Minibinder design against chromophore lyase CpcS/CpeS

The target is chromophore lyase CpcS/CpeS from Nostocales, possibly a single domain of it.

Target sequence: MNIEEFFELSAGKWFAHRTYTDLISKTSEEGKSELIIKSLPIDHPGVIQVCQKYQFDPKQATCSAKLYWDDITKLNQKKTGSMIIVLIPSTESPLLGKFLHQIPESNVSLHLPGSYKIGEDEALTLYVRVGNTYLEERLWFASPNLRMRVSVAKNAGGVSYTSFTSEIRMSDVTTK

Starting minibinder sequence: MVYPSLILFLFDLLYYAAKGGDVDFTDEDIVEIFDRAASSSSSFLESLEEVAAEIAERKRARRR

Structure prediction before any mutation:
Amino acid sequence: MNIEEFFELSAGKWFAHRTYTDLISKTSEEGKSELIIKSLPIDHPGVIQVCQKYQFDPKQATCSAKLYWDDITKLNQKKTGSMIIVLIPSTESPLLGKFLHQIPESNVSLHLPGSYKIGEDEALTLYVRVGNTYLEERLWFASPNLRMRVSVAKNAGGVSYTSFTSEIRMSDVTTK
Amino acid sequence: MVYPSLILFLFDLLYYAAKGGDVDFTDEDIVEIFDRAASSSSSFLESLEEVAAEIAERKRARRR
Repeated sequence: MNIEEFFELSAGKWFAHRTYTDLISKTSEEGKSELIIKSLPIDHPGVIQVCQKYQFDPKQATCSAKLYWDDITKLNQKKTGSMIIVLIPSTESPLLGKFLHQIPESNVSLHLPGSYKIGEDEALTLYVRVGNTYLEERLWFASPNLRMRVSVAKNAGGVSYTSFTSEIRMSDVTTK
Repeated sequence: MVYPSLILFLFDLLYYAAKGGDVDFTDEDIVEIFDRAASSSSSFLESLEEVAAEIAERKRARRR
């Protein structure tokens, strides 16, 4: 599975259940969200804007998606958000590359591109380095309708934060 | 707030610590926030929030 196929399979609506743990304070929390992933064409204005912000040529992008989420942990305290992700493969291998991300309307300057790898096990690994902190997320499909995600924050002292998420594909009530 | 990605969660945490975007964090500010939080002995998330709030207030004071 290449990065394009991985994101094609990712498209749709998902129910996500997340457990996350602060390994320094040894506390854990749970949450639930609905996630919608929509493919964007490479010539979409938002894709071009993200590429220009990171100083990448939009023609180098192979695929892009817009993600929307709705936090449903507490039914009367819903929060929503969105982001755009753009994938730029390496010239040496389509299984490696950069990923660019932007939260719309954020004033926070995020010029810290990540890297991606697709392993022989067909899992996608995302990496972001922030100073001496390394953020890593590994995603794989247990089936076409079940995606798993494991996330860590690492530093010189070891792992400081982790999370585990199961994402279950939701049906459209109007059916295709 | 529960996010679909740890990466997204940590960066949006910084956005809220800057009081909904009244202060712009540079890439250098973000690196400082993460480096200081990583050396904390109490809590990674609490340290991220505390350092981000401190840097946000420092930047507001310079604008006054």

All structures and binding effects described here are computed, and none is measured.

Candidate 1 makes the binder substitutions D12→L, D27→Y and S41→Y, for a large predicted loss. In the starting design, D12 in helix 1 rests against target I103, D27 in helix 2 hydrogen-bonds to the backbone of target H111, and loop residue S41 grazes target I24. The candidate cannot be placed reliably on the target, so its contacts offer no explanation. The starting sequence remains the working design.

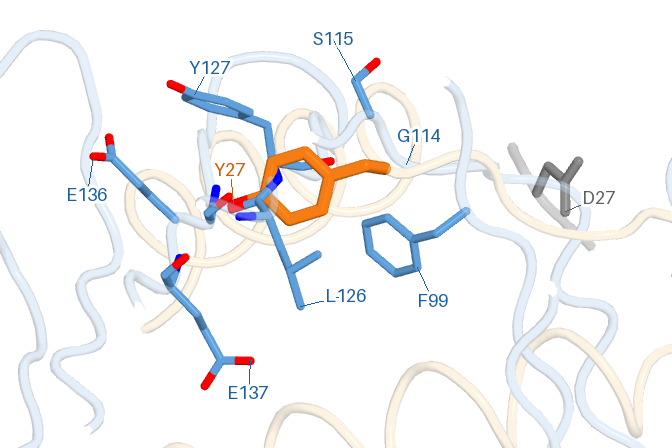
D27→Y is overlaid on the working design's pose near target F99, L126 and E137, with the old side chain gray, the new one orange and target residues blue. Throughout, dashed lines are the polar contacts of just the one model drawn; some don't hold up in repeat predictions, and the text doesn't count them.

Candidate 2, with M1→Q, L6→N and S41→L, is expected to reduce affinity sharply and is dropped. Binder M1 touches target K79, while binder L6 sits at the start of helix 1 against target E137, S151, V152 and Y161. A polar amide may suit that site less well than leucine, but there is no dependable complex to confirm it.

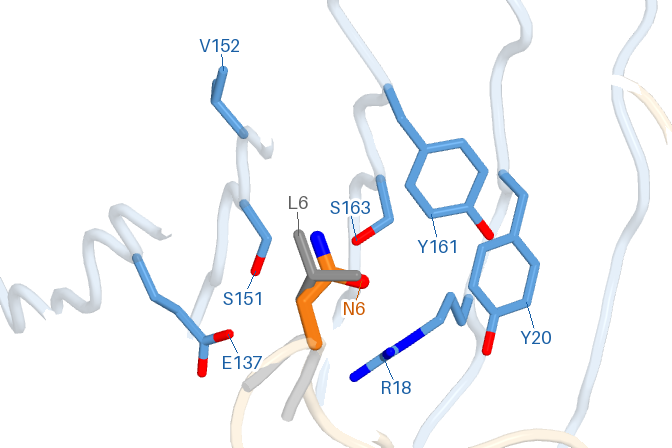
L6→N is shown with target E137, S151, V152 and Y161.

Candidate 3 combines Y15→L, F34→K and F44→Y and is far less likely to bind, by the model. Each helix has an aromatic residue replaced: Y15 against target S106 and V108, F34 against target V130, T133 and L135, and F44 against target A153, S160 and Y161. A charge at 34 or a hydroxyl at 44 could be costly to bury, though the new binding mode is uncertain. Nothing is kept.

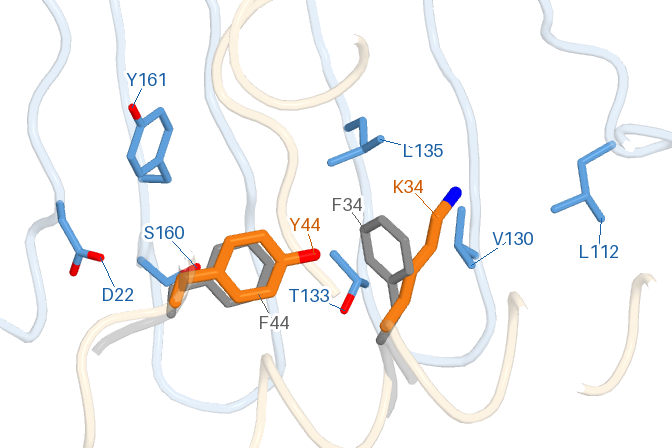
F44→Y and F34→K are overlaid on the working design's pose near target V130, T133, L135 and Y161.

Candidate 4 carries S5→Y, Y15→L and F44→K, which are predicted to be strongly deleterious and are discarded. Binder S5, just before helix 1, hydrogen-bonds to target E137, and tyrosine may be too large to do the same. Lysine at 44 also removes the ring that meets target Y161. Both reasons are inferences, as the model settles on no clear pose.

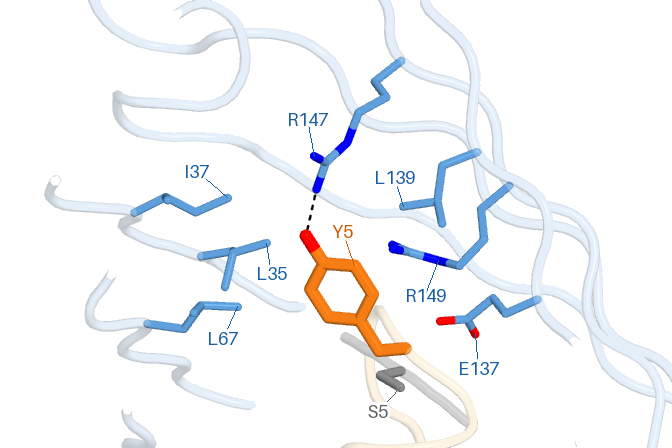
S5→Y is shown with target L35, E137 and R149.

Candidate 5 introduces L8→I, V31→I and F34→G, for a large predicted gain. In helix 1, I8 keeps target W69 but loses the contacts leucine makes with target M83 and I103. In helix 2, I31 touches target G131 as valine does. Binder G34 gives up the ring's packing and forms a backbone hydrogen bond to target T133, and binder S5 gains a hydrogen bond to target R149. Removing the ring may let helix 2 sit closer to the target strand, but no single substitution can be credited. This becomes the working design.

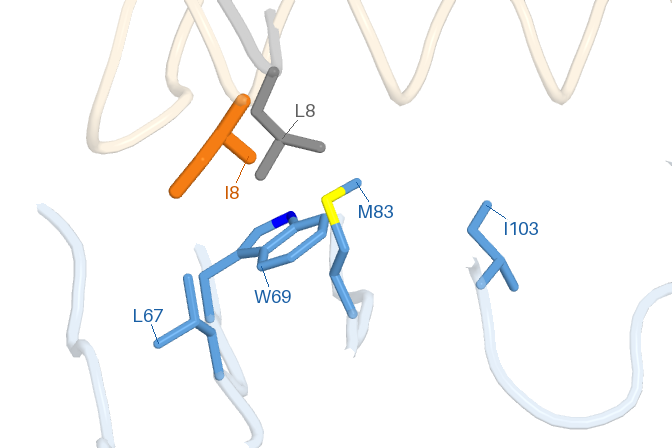
L8→I is shown with target L67, W69, M83 and I103.

Candidate 6, with S5→H, Y15→D and F25→L, is predicted to impair binding severely and is set aside. Binder H5 holds target R149 but loses the hydrogen bond to target E137. Position 15 trades broad contact around target H101 and I103 for hydrogen bonds to target S106 and N107, and loop residue L25 pairs its backbone with target N107 and S109. Since 15 and 25 find new partners, the broken E137 bond is a plausible cause, though not an isolated one.

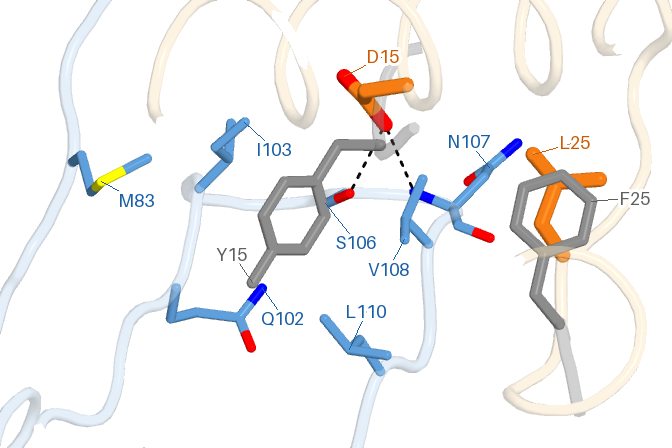
Y15→D and F25→L are shown with target I103, S106, N107 and V108.

Candidate 7 makes V2→K, S5→H and L10→F and is expected to reduce affinity greatly. Binder K2 keeps target D71 but loses target K79, while F10 in helix 1 meets target V130 and L135 just as leucine does. Histidine at 5 again fails to bond to target E137, which suggests that the small serine hydroxyl fits there better. The working design stands.

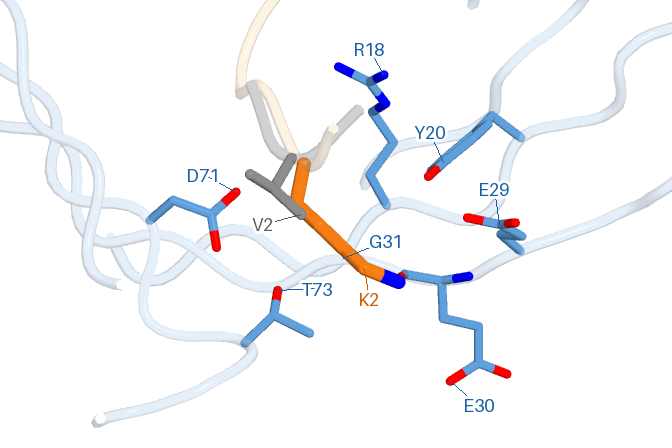
V2→K is shown with target R18, Y20, G31 and D71.

Candidate 8 combines Y15→D, F25→L and L45→D, giving a large predicted loss. In the working design, L45 in helix 3 lies against target Y20 and Y161, with its backbone bonded to target D22. Aspartate would put a negative charge beside those rings and near another acid, which may be unfavorable. No reliable complex emerges to test this, and the substitutions are dropped.

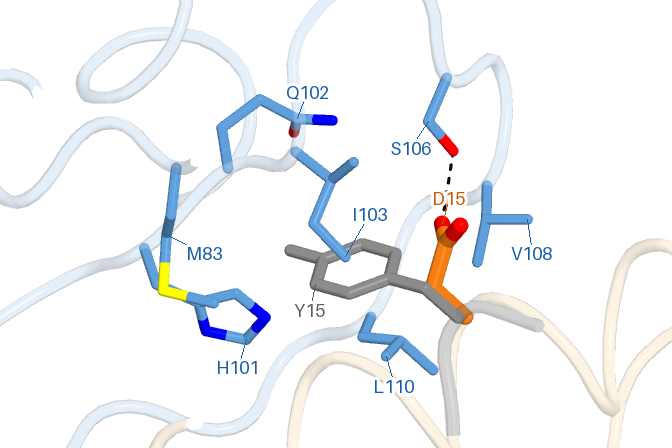
Y15→D is shown with target M83, H101, I103 and V108.

With M1→I, L14→R and S41→F, candidate 9 is much less likely to bind, by the model, and is not kept. Binder M1 bonds to target R18 and Y20 through its backbone, and L14 in helix 1 touches target L110. Arginine could disturb that hydrophobic pairing, and phenylalanine adds bulk to the binder loop near target I24. With the pose uncertain, the cause stays open.

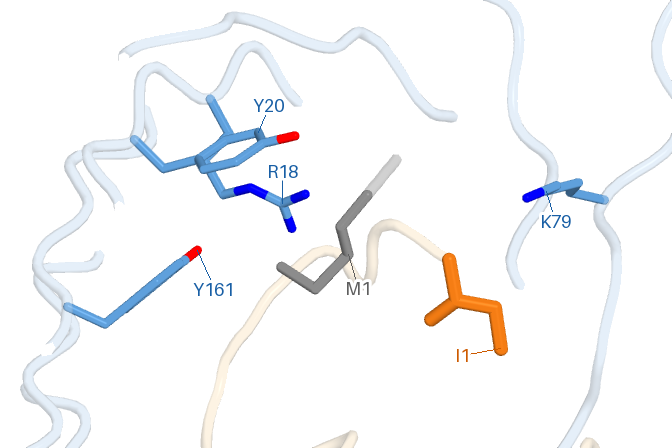
M1→I is overlaid on the working design's pose near target R18, Y20, K79 and Y161.

Candidate 10 carries I8→L, Y15→F and F25→Y and is predicted to be strongly deleterious. Binder L8 touches target L67 and W69, and binder Y25 rests on target L110. Without the hydroxyl, binder F15 keeps much of its packing but loses its hydrogen bonding to target H101, while binder F11 loses target M83 and F99. Position 15 may need a side chain that can hydrogen-bond, although these conservative changes are not tested separately. The working design is unchanged.

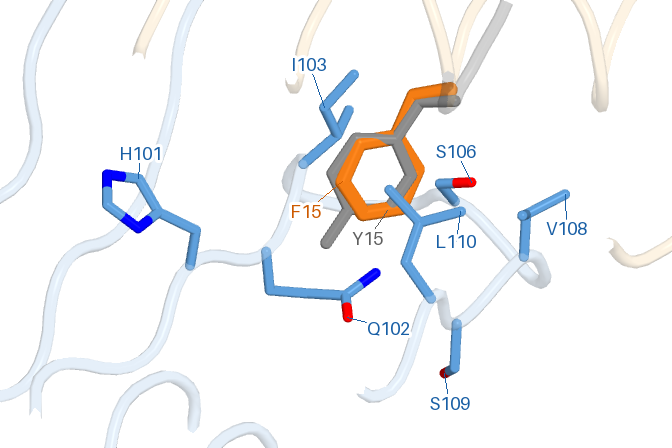
Y15→F is shown with target H101, Q102, I103, V108 and L110.

Candidate 11, with I30→V, A38→L and L45→K, is predicted to impair binding greatly and is discarded. In helix 2, V30 keeps target V130 but loses target L112, and L38 makes fuller contact than alanine with target T133 and N155. Binder K45 loses target Y20 and Y161 and only brushes target D22. Both charged replacements at 45 accompany large predicted losses, suggesting that the target's tyrosines prefer a hydrophobic neighbor.

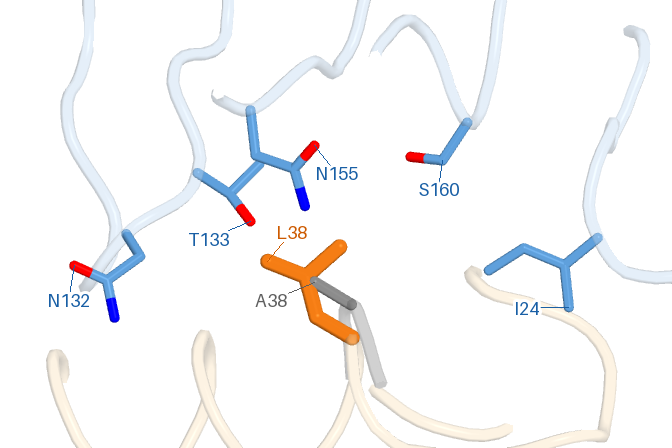
A38→L is shown with target I24, T133, N155 and S160.

Candidate 12 introduces L10→V, G34→E and F44→L, for a large predicted loss. Valine shortens the side chain facing target V130 and L135, and glutamate adds bulk and charge where the binder backbone bonds to target T133. Leucine replaces a ring surrounded by target I24, T133, A153, S160 and Y161. Any of these could matter, and the model gives no trustworthy pose to decide between them. None is carried forward.

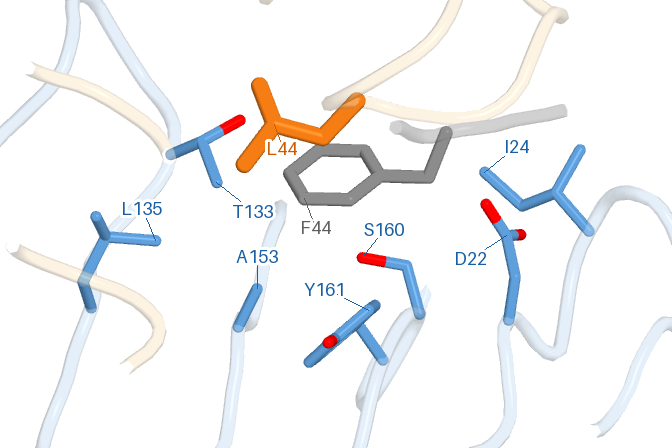
F44→L is shown with target I24, T133, A153 and Y161.

Candidate 13 combines Y15→D, I30→V and S41→G and is expected to enhance affinity. Binder D15 gives up target H101 but hydrogen-bonds to target S106 and the backbone of target N107, as suits a short carboxylate beside a polar loop. Binder V30 contacts target L110 and V130, while binder G41 still only grazes target I24. Glycine might ease the turn before helix 3, but the contacts do not show this. Y15→D and I30→V also occur in candidates with large predicted losses, so their companions there may be responsible. All three substitutions enter the working design.

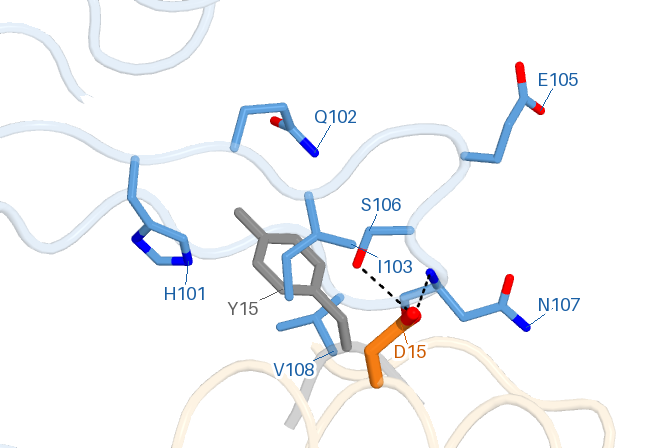
Y15→D is shown with target H101, I103, S106 and N107.

Candidate 14 makes L10→F, D35→N and S42→K and is predicted to be neutral. Binder F10 retains target V130 and L135. In helix 2, N35 preserves aspartate's hydrogen bonds to target N132 and adds contact with target G131, so the charge seems dispensable. Loop position 42 stays at the fringe of target I24. With no clear predicted gain, the working design stays.

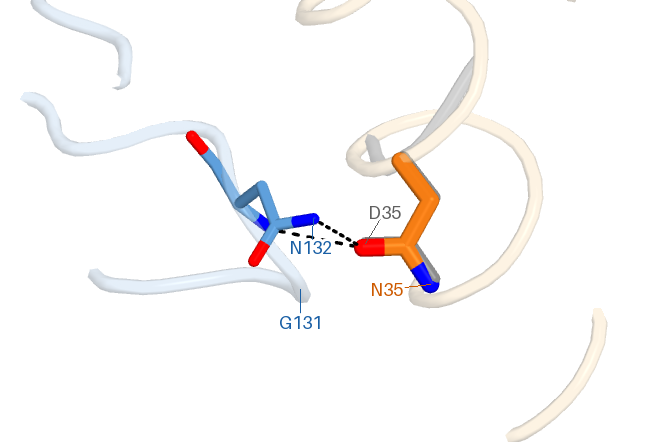
D35→N is shown with target G131 and N132.

Candidate 15, carrying L10→F, F11→I and F44→K, is far less likely to bind, by the model, and is dropped. In the working design, F11 in helix 1 sits among target M83, H101, L110 and V128, and binder F44 lies against target T133, A153 and Y161. The candidate has no dependable pose. Because L10→F appears tolerated in candidate 14, losing one or both of these rings is the likelier cause.

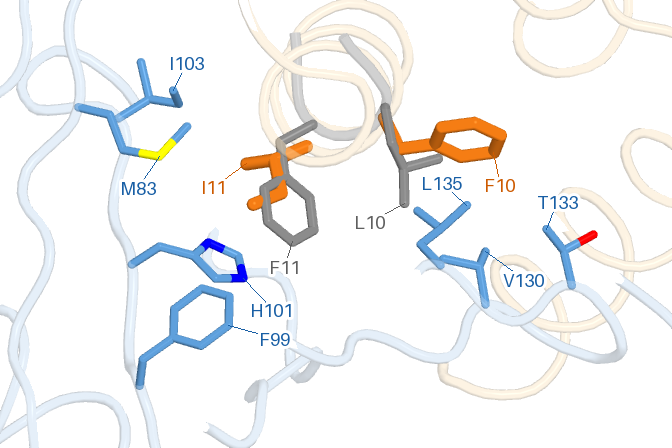
F11→I and L10→F are shown with target M83, H101, V130 and L135.

In candidate 16, Y3→E, F11→Y and V30→M are expected to reduce affinity sharply. Glutamate removes the ring that lies on target W69, tyrosine brings a hydroxyl into the largely nonpolar site around binder position 11, and methionine lengthens the side chain facing target L110 and V130. Each is a possible cost, but the candidate cannot be placed with confidence, and it is not kept.

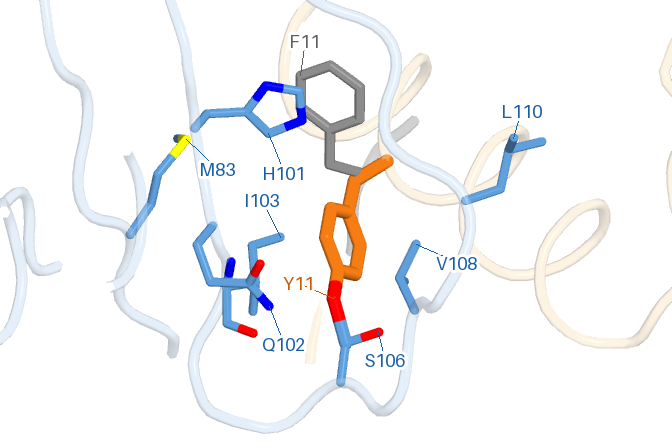
F11→Y is shown with target M83, H101, I103 and L110.

Candidate 17 combines V2→K, D35→N and E46→S, with essentially no predicted change in binding. Binder position 2 shifts from target G31 to target D71, binder N35 again holds target N132, and position 46 in helix 3 has no lasting target contact before or after. The working design is retained. V2→K and L10→F each appear in a neutral candidate, which points further toward S5→H as the liability in candidate 7.

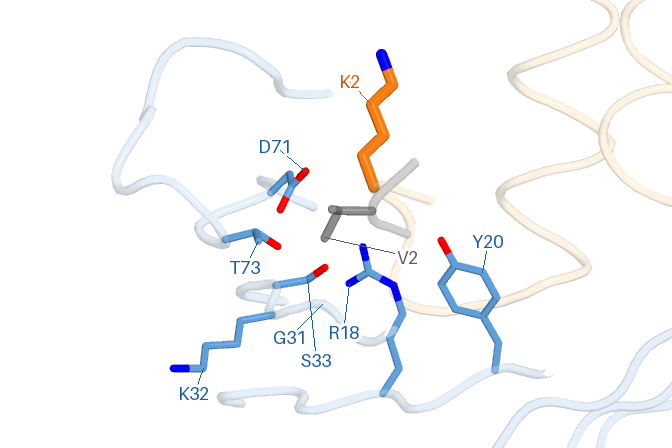
V2→K is shown with target R18, Y20, G31 and D71.

The best design overall is candidate 13, which carries L8→I, Y15→D, I30→V, V31→I, F34→G and S41→G. It represents a large predicted gain over the start, and its interface is modelled with confidence.

Final sequence: MVYPSLIIFLFDLLDYAAKGGDVDFTDEDVIEIGDRAASSGSSFLESLEEVAAEIAERKRARRR

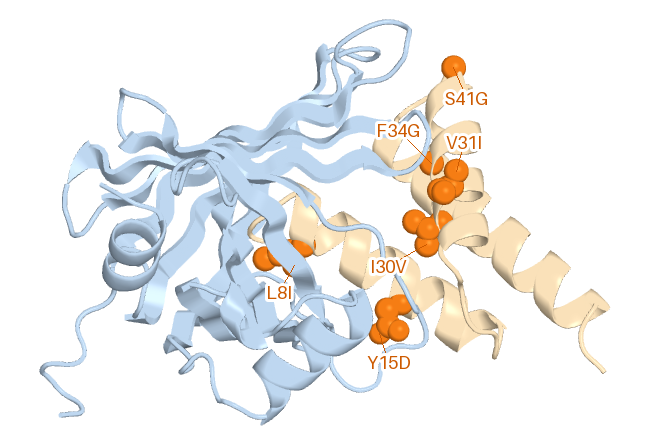
The final complex is shown with the target pale blue, the binder pale orange and the side chains that differ from the start as orange spheres.

The predictions favor a binder whose N-terminal loop and first helix lie against the target's strands. Binder Y3 and P4 meet target W69, the small hydroxyl of binder S5 bonds to target E137, and binder L6, I7, I8, L10 and F11 supply a hydrophobic face. Position 15 appears to want a hydrogen-bonding side chain, either tyrosine reaching target H101 or aspartate reaching target S106 and N107. Along helix 2, the favored design has D27 bonding to target H111, aliphatic residues at 30 and 31, glycine at 34 beside target T133, and aspartate at 35 for target N132, where asparagine also serves. After a loop with glycine at 41, binder F44 and L45 cover target Y161.

The predictions disfavor rings at binder position 5, charges at 34, 44 or 45, and the replacements tried for F11 and F44, even similar ones. With thinner evidence, they also disfavor polar or charged replacements at 3, 6 and 14. Positions 2, 35, 42 and 46 seem more tolerant, and 10 can take phenylalanine. Every candidate changes several residues at once, so each of these preferences is an inference.